The target is the protein component of ribonuclease P from Chloroflexota, part of the enzyme that trims the 5′ ends of precursor tRNAs.

Target sequence: MPRPARLRRPEQFARVRRDGKTWAHPYFILNAARNRAGRSRAGFVVPKRFGKAHERNLAKRRMSEAIRLLWTYIVPGWDVVLVVRAPVLTVAFHDLERALADMLRRAHLWVTPLEQEATHVTPDRPGDHSPISTLLTPDTS

Starting design, a 63-residue minibinder: MSPKDKEVERLENQLFFAMHRGESRSRIIELYRKLLEAMEKAGIDDEEIDQVRSAVELYFSQQ

A model of the two together, with the target as the first chain:
């Protein structure tokens, strides 16, 4: 299956800001709007005042990893923008993932596990979370 | 980080945690007004200000 699609163009981000809803969490802001692409897409914003370039890159990586692990549970047809806040650098990753999942449920962007489980059980090896594979994702950035 | 940017970050944290914890309406409104003033003084992008405004508006619409 393909990787999560990304929002990349400024006008895509502007549309989500204009047309979407915005939920606040201490770790991030979730901004979401319906799209017409038939699939969901993720965008990330780390403001320059957040920190130095390497800190911003790390925050983006942690946030993108969290949403990637949850991607199969996200309702299709939505553009989801995550504005990353400073605590993302210091919270345990498990807490970040849980916070994001909870927010997706509150925003009604979470699909039932039974529907997704039927899709995913067939194609992949039984999943265990290899710490090394998570850390060493081979994908092009 | 400038002192004005640090003040914005401090107030942002206070506001977002207050909303997360469900603190009183009057406390959240006070923090929100202080944050908007601090962001204007710091020259924060309109896009960032709009994100905060939208989040607070949604929060109050769900009370």
């Amino acid at each position: 299956m393909p990787r999560p699609a990304r929002l990349r163009r400024p006008e895509q981000f502007a549309r989500v800001r204009r047309d979407g809803k915005t939920w606040a969490h201490p770790y991030f802001i979730l901004n979401a709007a319906r799209n017409r692409a038939g699939r969901s897409r993720a965008g990330f914003v780390v403001p320059k005042r957040f920190g130095k370039a390497h800190e911003r890159n790390l925050a983006k990586r942690r946030m993108s990893e969290a949403i990637r692990l949850l991607w199969t549970y996200i309702v299709p047809g939505w553009d989801v923008v995550l504005v990353v806040r400073a605590p993302v650098l210091t919270v345990a990753f498990h807490d970040l993932e849980r916070a994001l999942a909870d927010m997706l449920r509150r925003a009604h962007l979470w699909v039932t596990p039974l529907e997704q489980e039927a899709t995913h059980v067939t194609p992949d090896r039984p999943g265990d979370h290899s710490p090394i594979s998570t850390l060493l994702t081979p994908d092009t950035s | 980080m400038s002192p004005k940017d640090k003040e914005v970050e401090r107030l942002e944290n206070q506001l977002f945690f207050a909303m997360h914890r469900g603190e009183s309406r009057s406390r959240i409104i006070e923090l929100y007004r202080k944050l908007l003033e601090a962001m204007e003084k710091a020259g924060i992008d309109d896009e960032e200000i709009d994100q905060v405004r939208s989040a607070v508006e949604l929060y109050f619409s769900q009370q």

The site on the target centres on a strand surface formed by Lys21, Thr22, Trp23, Ala24, His25, Ile29, Asn31 and Val83. Around it lie the loop residues Pro26, Pro47 and Arg85 and the helical residues Arg17, Arg49, Ala86 and Arg106. The binder meets this surface mainly with its first and third helices.

Every structure and binding outcome described here is a computational prediction, and none is a measurement. Replacements are always in the binder, and each variant is compared with the parent sequence, meaning the best design up to that point.

## Variant 1: positions 9 and 48

Does Glu9Phe + Glu48Phe improve predicted binding to the target?

Result: No, it makes predicted binding much worse. Glu48, in helix 3, forms a salt bridge with target Arg49, whereas phenylalanine can only rest against that arginine. In helix 1, Glu9 grazes target Ala86 and Phe9 finds no steady partner. Binder Glu12 gains contacts with target Arg85, but removing two negative charges beside an arginine-rich surface probably costs more. The parent sequence stays.

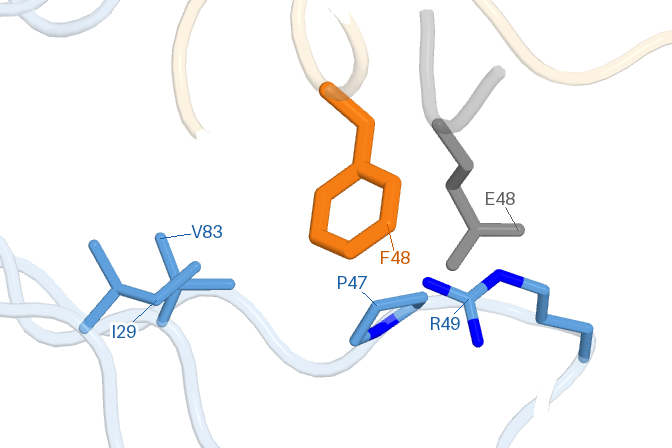
Glu48Phe near target Ile29, Pro47, Arg49 and Val83, with the old side chain gray, the new one orange and target residues blue. Throughout, dashed lines are the polar contacts of just the one model drawn; the description keeps to bonds found in a majority of the models.

## Variant 2: position 58

What would you expect Leu58Ile to do to the strength of binding, if anything?

Result: Probably weaken it greatly. Leu58, in helix 3, lies against target Lys21 and Trp23, while isoleucine meets Thr22 instead. Binder Glu47 and Ala55 also lose packing on target Arg17 and Ala24, despite new contacts from Glu12 and Gln51. Isoleucine branches closer to the backbone, so it may lack the shape to fit leucine's place. Leu58 is retained.

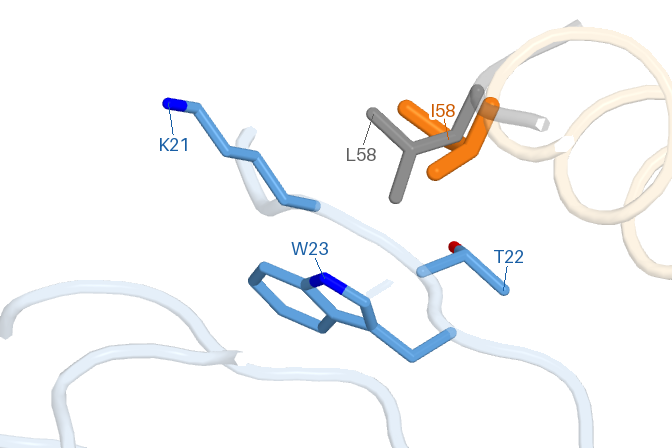
Leu58Ile with target Lys21, Thr22 and Trp23.

## Variant 3: position 47

With Glu47Asp, is modelled binding tightened or loosened?

Result: Seemingly neither. Both acids, at this position in helix 3, pack against target Arg17 and form a salt bridge with it. The long, flexible arginine can presumably accommodate a partner one carbon shorter. With no clear gain, Glu47 stays.

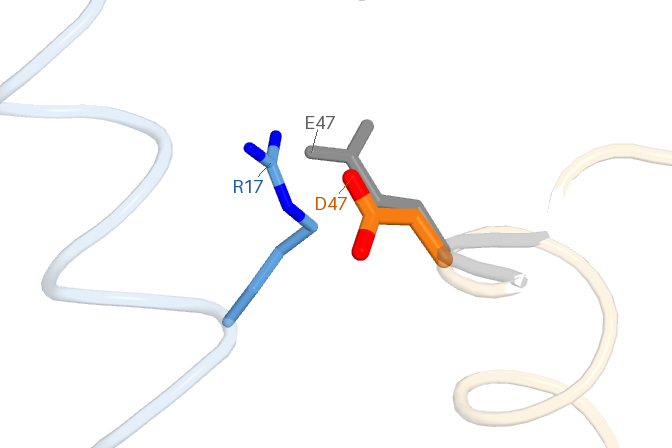
Glu47Asp beside target Arg17, with the old binder laid onto the new pose.

## Variant 4: positions 16 and 17

Is the Phe16Tyr + Phe17Asn variant predicted to gain or lose affinity?

Result: It loses a great deal of predicted affinity. Tyr16, in helix 1, keeps phenylalanine's contacts with target Ala24, Ile29 and Arg85, but Asn17 only brushes the target Pro26 on which Phe17 rested. The binder shifts: its Met19 and His20 reach target Ala24, while its Glu47 and Ser54 leave target Arg17 and Thr22. The added hydroxyl may fit poorly against a largely nonpolar patch, though the two replacements cannot be separated. Neither is kept.

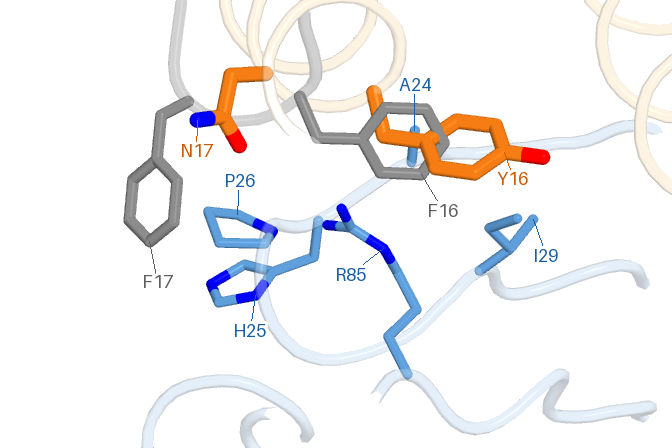
Phe16Tyr + Phe17Asn with target Ala24, His25, Pro26, Ile29 and Arg85.

## Variant 5: positions 12 and 13

Is the Glu12Asp + Asn13Leu variant expected to keep, gain or lose binding?

Result: It is likely to lose binding heavily, and the prediction cannot place it reliably on the target. In helix 1 of the parent sequence, Glu12 pairs with target Arg49 and Asn13 hydrogen-bonds to target Arg85. Aspartate has a shorter reach and the leucine side chain cannot hydrogen-bond, so both links may suffer. The variant is dropped.

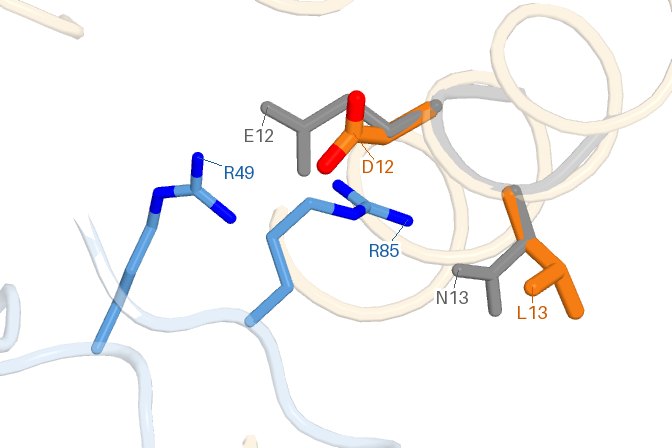
Glu12Asp + Asn13Leu near target Arg49 and Arg85, with the variant laid onto the earlier design's pose.

## Variant 6: position 55

Is Ala55Tyr worth making?

Result: Probably not; binding is predicted to fall sharply. Ala55, in helix 3, sits close against target Thr22 and Ala24. Tyrosine reaches target Arg17, Ile29, Asn31 and Val83, but the whole binder moves, and its Glu47 and Ser54 lose their hold on target Arg17 and Thr22. The ring seems too large for this close approach, so touching more residues does not help. Ala55 remains.

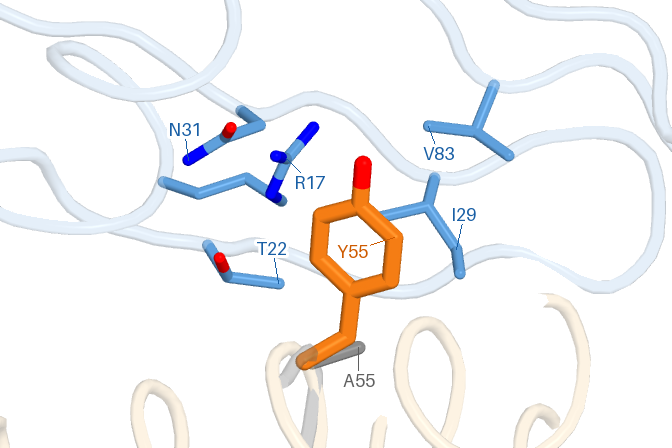
Ala55Tyr with target Arg17, Thr22, Ile29, Asn31 and Val83, the old binder laid onto the new pose.

## Variant 7: positions 13 and 51

Does Asn13Thr + Gln51Asn improve predicted binding?

Result: Yes, it does. Thr13 preserves the hydrogen bond to target Arg85, and binder Glu9 now forms a salt bridge with the same arginine. In helix 3, Asn51 only skims target Arg17, Thr22, Ile29, Asn31 and Val83, as glutamine did. The extra charge pair may explain the gain, but neither replacement can be credited alone. Both enter the parent sequence.

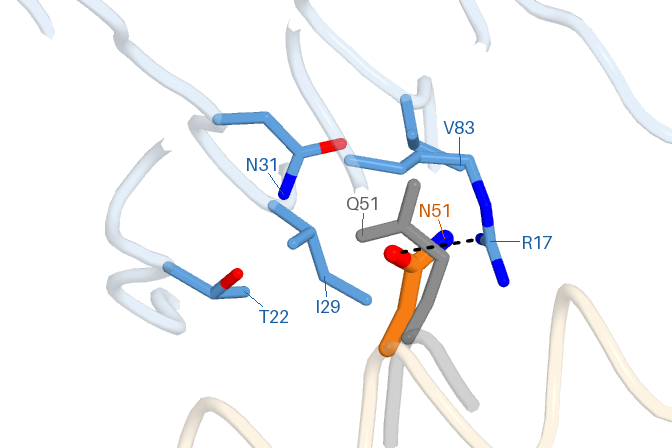
Gln51Asn facing target Arg17, Thr22, Ile29, Asn31 and Val83.

## Variant 8: positions 16 and 17

What would you expect Phe16Met + Phe17Lys to do to binding strength?

Result: Probably weaken it a great deal. In the current parent sequence, Phe16 spans target Ala24, His25, Pro26, Ile29 and Arg85, and methionine keeps only the last two. Lys17 still lies on target Pro26 but brings positive charge toward a basic surface. Binder His20 and Leu58 gain contacts, while Ala55 loses target Ala24. The missing ring at 16 and the added charge could both contribute, and neither replacement is kept.

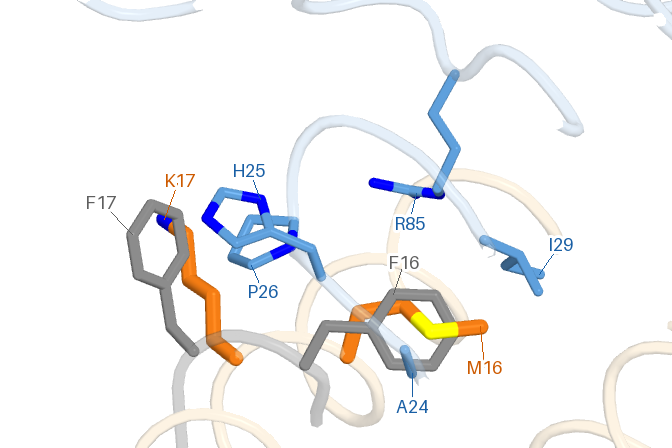
Phe16Met + Phe17Lys with target Ala24, His25, Pro26, Ile29 and Arg85.

## Variant 9: positions 12 and 17

With Glu12Arg + Phe17Gly, is modelled binding tightened or loosened?

Result: Greatly loosened, by the look of it, and no dependable pose emerges. Glu12 now bridges both target Arg49 and Arg85, so an arginine there would face two like charges. Glycine removes the side chain that covers target Pro26 and tends to destabilize helices. Either could be damaging, and the parent sequence stands.

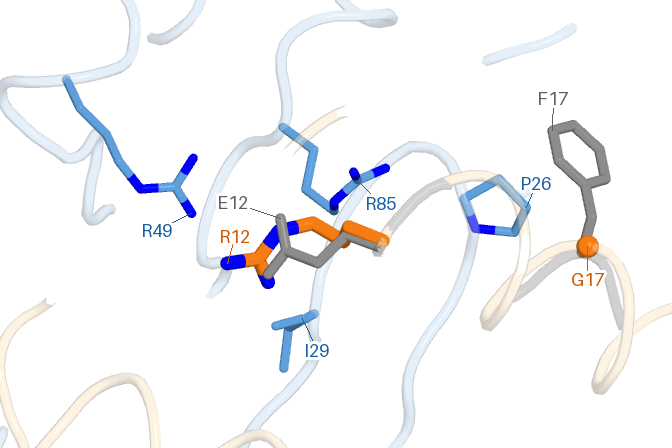
Glu12Arg + Phe17Gly near target Pro26, Ile29, Arg49 and Arg85, with the variant laid onto the earlier design's pose.

## Variant 10: position 12

Is the Glu12Gln variant predicted to gain or lose affinity?

Result: Neither; predicted affinity is about the same. Glutamine gives up both salt bridges, yet it hydrogen-bonds to target Arg49 and still lies along target Arg85. This suggests that length and hydrogen bonding can suffice here without a negative charge. Glu12 stays.

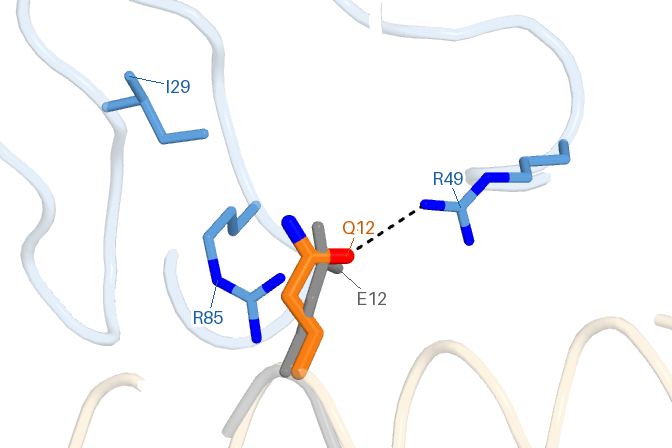
Glu12Gln with target Ile29, Arg49 and Arg85.

## Variant 11: positions 12 and 17

Is the Glu12Asp + Phe17Asn variant expected to keep, gain or lose binding?

Result: It is likely to lose much of its binding, and its position on the target is uncertain. Aspartate keeps the charge but may be too short to span target Arg49 and Arg85, and asparagine offers target Pro26 less surface than phenylalanine does. Each replacement has appeared in another poor pair, but neither is tested alone. Both are discarded.

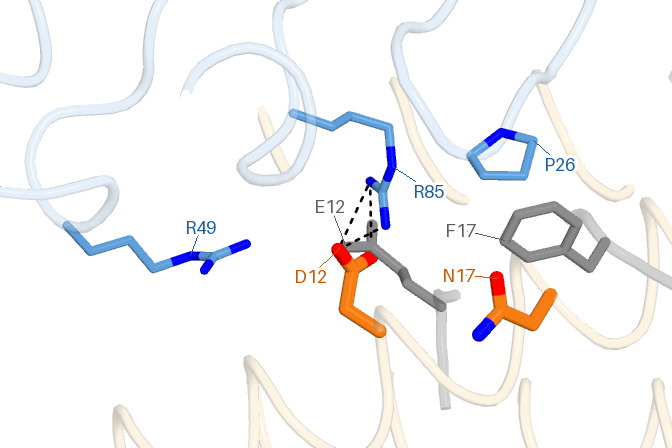
Glu12Asp + Phe17Asn with target Pro26, Arg49 and Arg85.

## Variant 12: positions 16 and 44

Is Phe16Met + Ile44Trp worth making?

Result: Probably not; predicted binding drops steeply, with no trustworthy model of the complex. Methionine again removes the ring that covers the target patch around Ala24 and Ile29. Ile44, in a binder loop, packs against target Arg49, and a bulky tryptophan might crowd that contact. Their shares of the loss are unknown, and the parent sequence is unchanged.

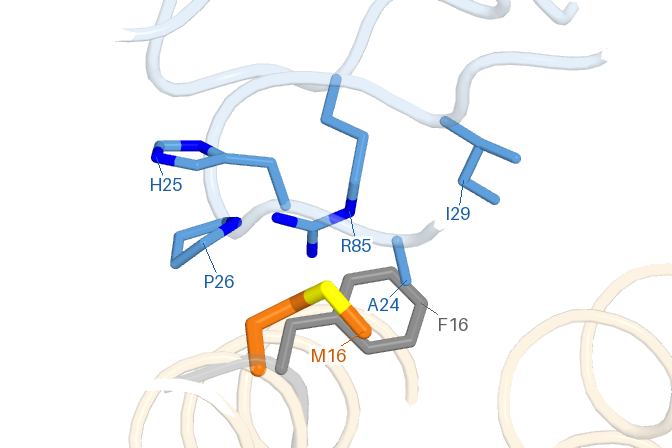
Phe16Met near target Ala24, His25, Pro26, Ile29 and Arg85, with the variant laid onto the earlier design's pose.

## Variant 13: position 12

Does Glu12Ser improve predicted binding?

Result: No, it makes predicted binding far worse. Ser12 hydrogen-bonds to target Arg85, including through the backbone, but no longer reaches target Arg49. The pose shifts, binder Glu9 and Thr13 lose their bonds to Arg85, and Phe16 leaves target His25. Set beside the tolerated glutamine, this points to side-chain reach as the main need at 12. Glutamate is retained.

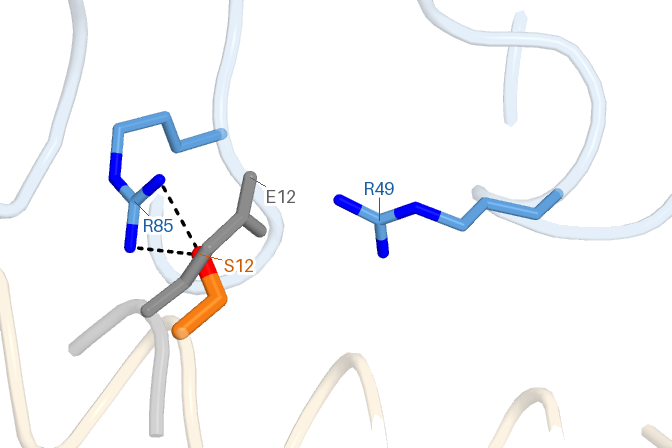
Glu12Ser with target Arg49 and Arg85.

## Variant 14: positions 9 and 13

What would you expect Glu9Arg + Thr13Ser to do to binding strength?

Result: Probably weaken it severely. Glu9 forms salt bridges with target Arg49 and Arg85 in the parent sequence. Arg9 instead hydrogen-bonds to the backbone of target Phe50 and rests on Ala86. Ser13 makes only a glancing contact with Arg85 in place of threonine's hydrogen bond, and binder Ala55 loses target Thr22. The new contacts apparently cannot make up for the lost links to the arginines, and the pair is not kept.

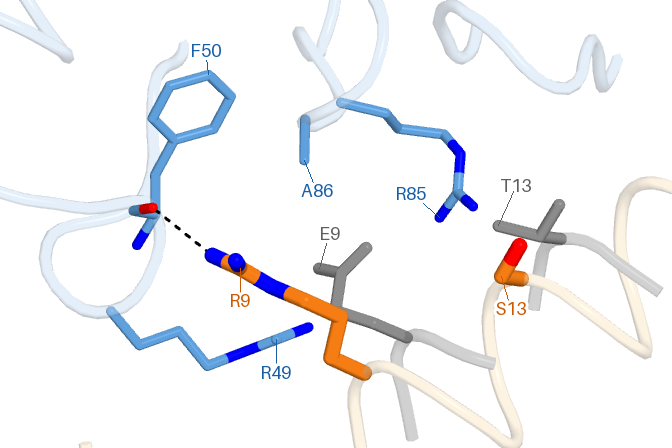
Glu9Arg + Thr13Ser with target Arg49, Phe50, Arg85 and Ala86.

## Variant 15: position 62

With Gln62Glu, is modelled binding tightened or loosened?

Result: Tightened, by the look of it. Gln62, near the end of helix 3, hardly reaches target Trp23, whereas glutamate hydrogen-bonds to it. A carboxylate is a good hydrogen-bond acceptor, and its charge should also suit nearby target Arg106. As the only change, this replacement earns the credit, and it joins the parent sequence.

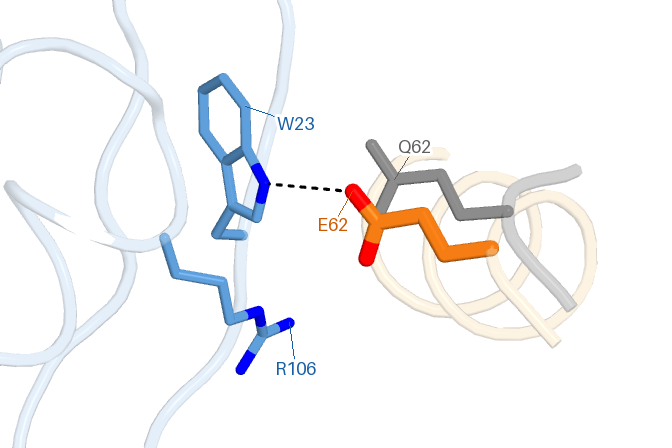
Gln62Glu with target Trp23 and Arg106.

## Variant 16: positions 17 and 51

Is the Phe17Glu + Asn51Leu variant predicted to gain or lose affinity?

Result: It gains predicted affinity. Glu17 still rests on target Pro26, so an aromatic ring is not essential there. Asn51, which hydrogen-bonds to target Asn31 in the parent sequence, gives way to a leucine that packs against target Arg17, Thr22 and Asn31. The gain comes even though binder Phe16 leaves target Pro26, Ser54 leaves Thr22, and Glu47 loses its salt bridge to Arg17. Fuller packing at 51 and added negative charge at 17 are both plausible causes. The two are carried forward together.

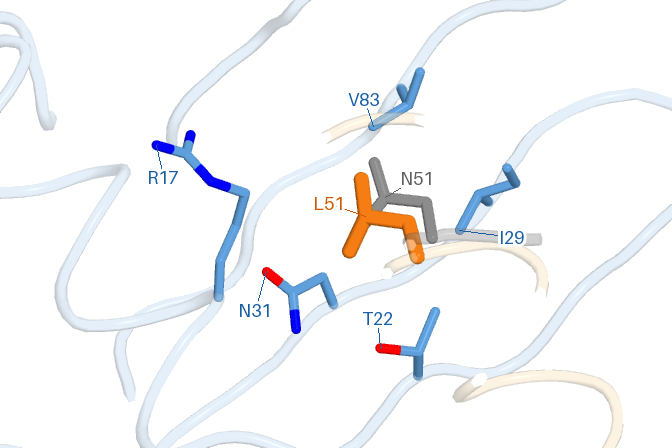
Asn51Leu with target Arg17, Thr22, Ile29, Asn31 and Val83.

## Variant 17: positions 16 and 59

Is the Phe16Val + Tyr59Arg variant expected to keep, gain or lose binding?

Result: It is likely to lose binding by a wide margin. The smaller valine keeps target His25 and Arg85 but loses Ala24 and Ile29. In helix 3, Tyr59 only brushes target Arg106, and Arg59 puts a like charge close to it. Binder Glu9 also loses its salt bridge to target Arg85. Poorer packing and repulsion may both be at work, and the parent sequence stays.

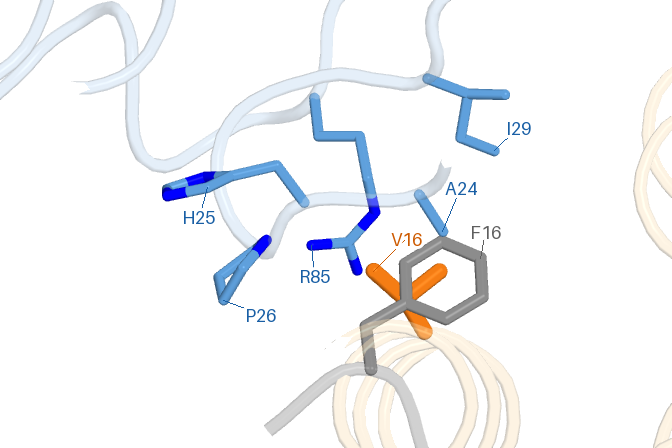
Phe16Val with target Ala24, His25, Pro26, Ile29 and Arg85.

## Variant 18: positions 51 and 59

Is Leu51Phe + Tyr59Trp worth making?

Result: Not for binding; little change is expected. Phe51 keeps target Arg17 and Asn31 and trades Thr22 for Ile29 and Val83, while binder Ser54 regains Thr22. Trp59 has no lasting contact with the target, where tyrosine had only a slight one. Position 51 seems to have room for a ring, but the pair brings no net benefit and is not adopted.

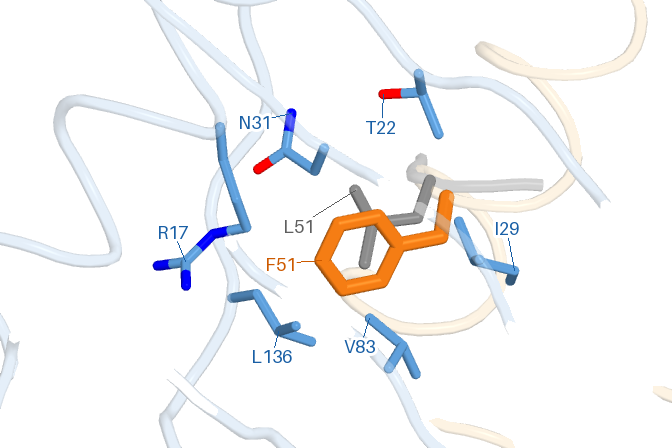
Leu51Phe with target Arg17, Thr22, Ile29, Asn31, Val83 and Leu136.

## The final design

The best design overall is variant 16, which differs from the start by Asn13Thr + Phe17Glu + Gln51Leu + Gln62Glu. Its predicted binding is far better than that of the starting design, and its interface is modelled with confidence.

Final sequence: MSPKDKEVERLETQLFEAMHRGESRSRIIELYRKLLEAMEKAGIDDEEIDLVRSAVELYFSEQ

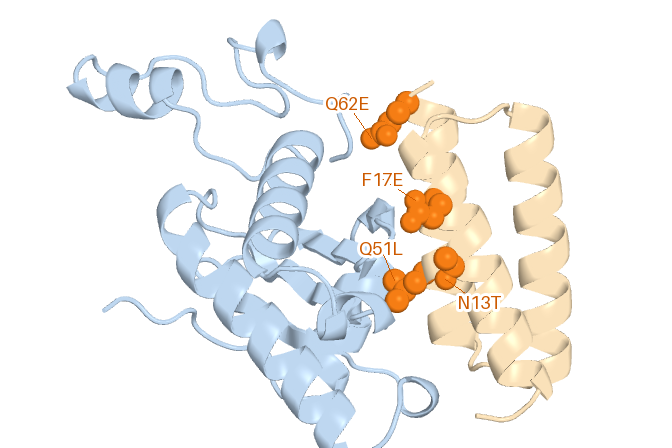
The whole final complex, with the target pale blue, the binder pale orange and the side chains that differ from the start as orange spheres.

## What this target wants from a binder

The predictions favor a nonpolar centre ringed by acidic and hydrogen-bonding side chains. In helix 1, they favor phenylalanine at 16, over target Ala24, His25, Ile29 and Arg85. Every variant that replaces it fares much worse, although each carries a second change. Position 12 needs a long polar side chain, glutamate or glutamine, to reach both target Arg49 and Arg85. Binder Glu9 and Thr13 add bonds to Arg85, while Ile44 and Glu48 engage Arg49. Glutamate serves at 17, against target Pro26.

In helix 3, the predictions favor a small alanine at 55, against target Thr22, and leucine at 58, against target Lys21 and Trp23. Leucine suits the roomier position 51, where phenylalanine also appears to fit, and position 47 accepts either acid. Glutamate is favored at 62, where in the final design it hydrogen-bonds to target Trp23 and forms a salt bridge with Arg106.

The clearest things to avoid, each shown by a single replacement, are a short side chain such as serine at 12, a bulky ring at 55 and isoleucine at 58. Paired replacements also argue against stripping the acids from 9 and 48, and against placing positive charge at 9, 12, 17 or 59, facing this arginine-rich surface.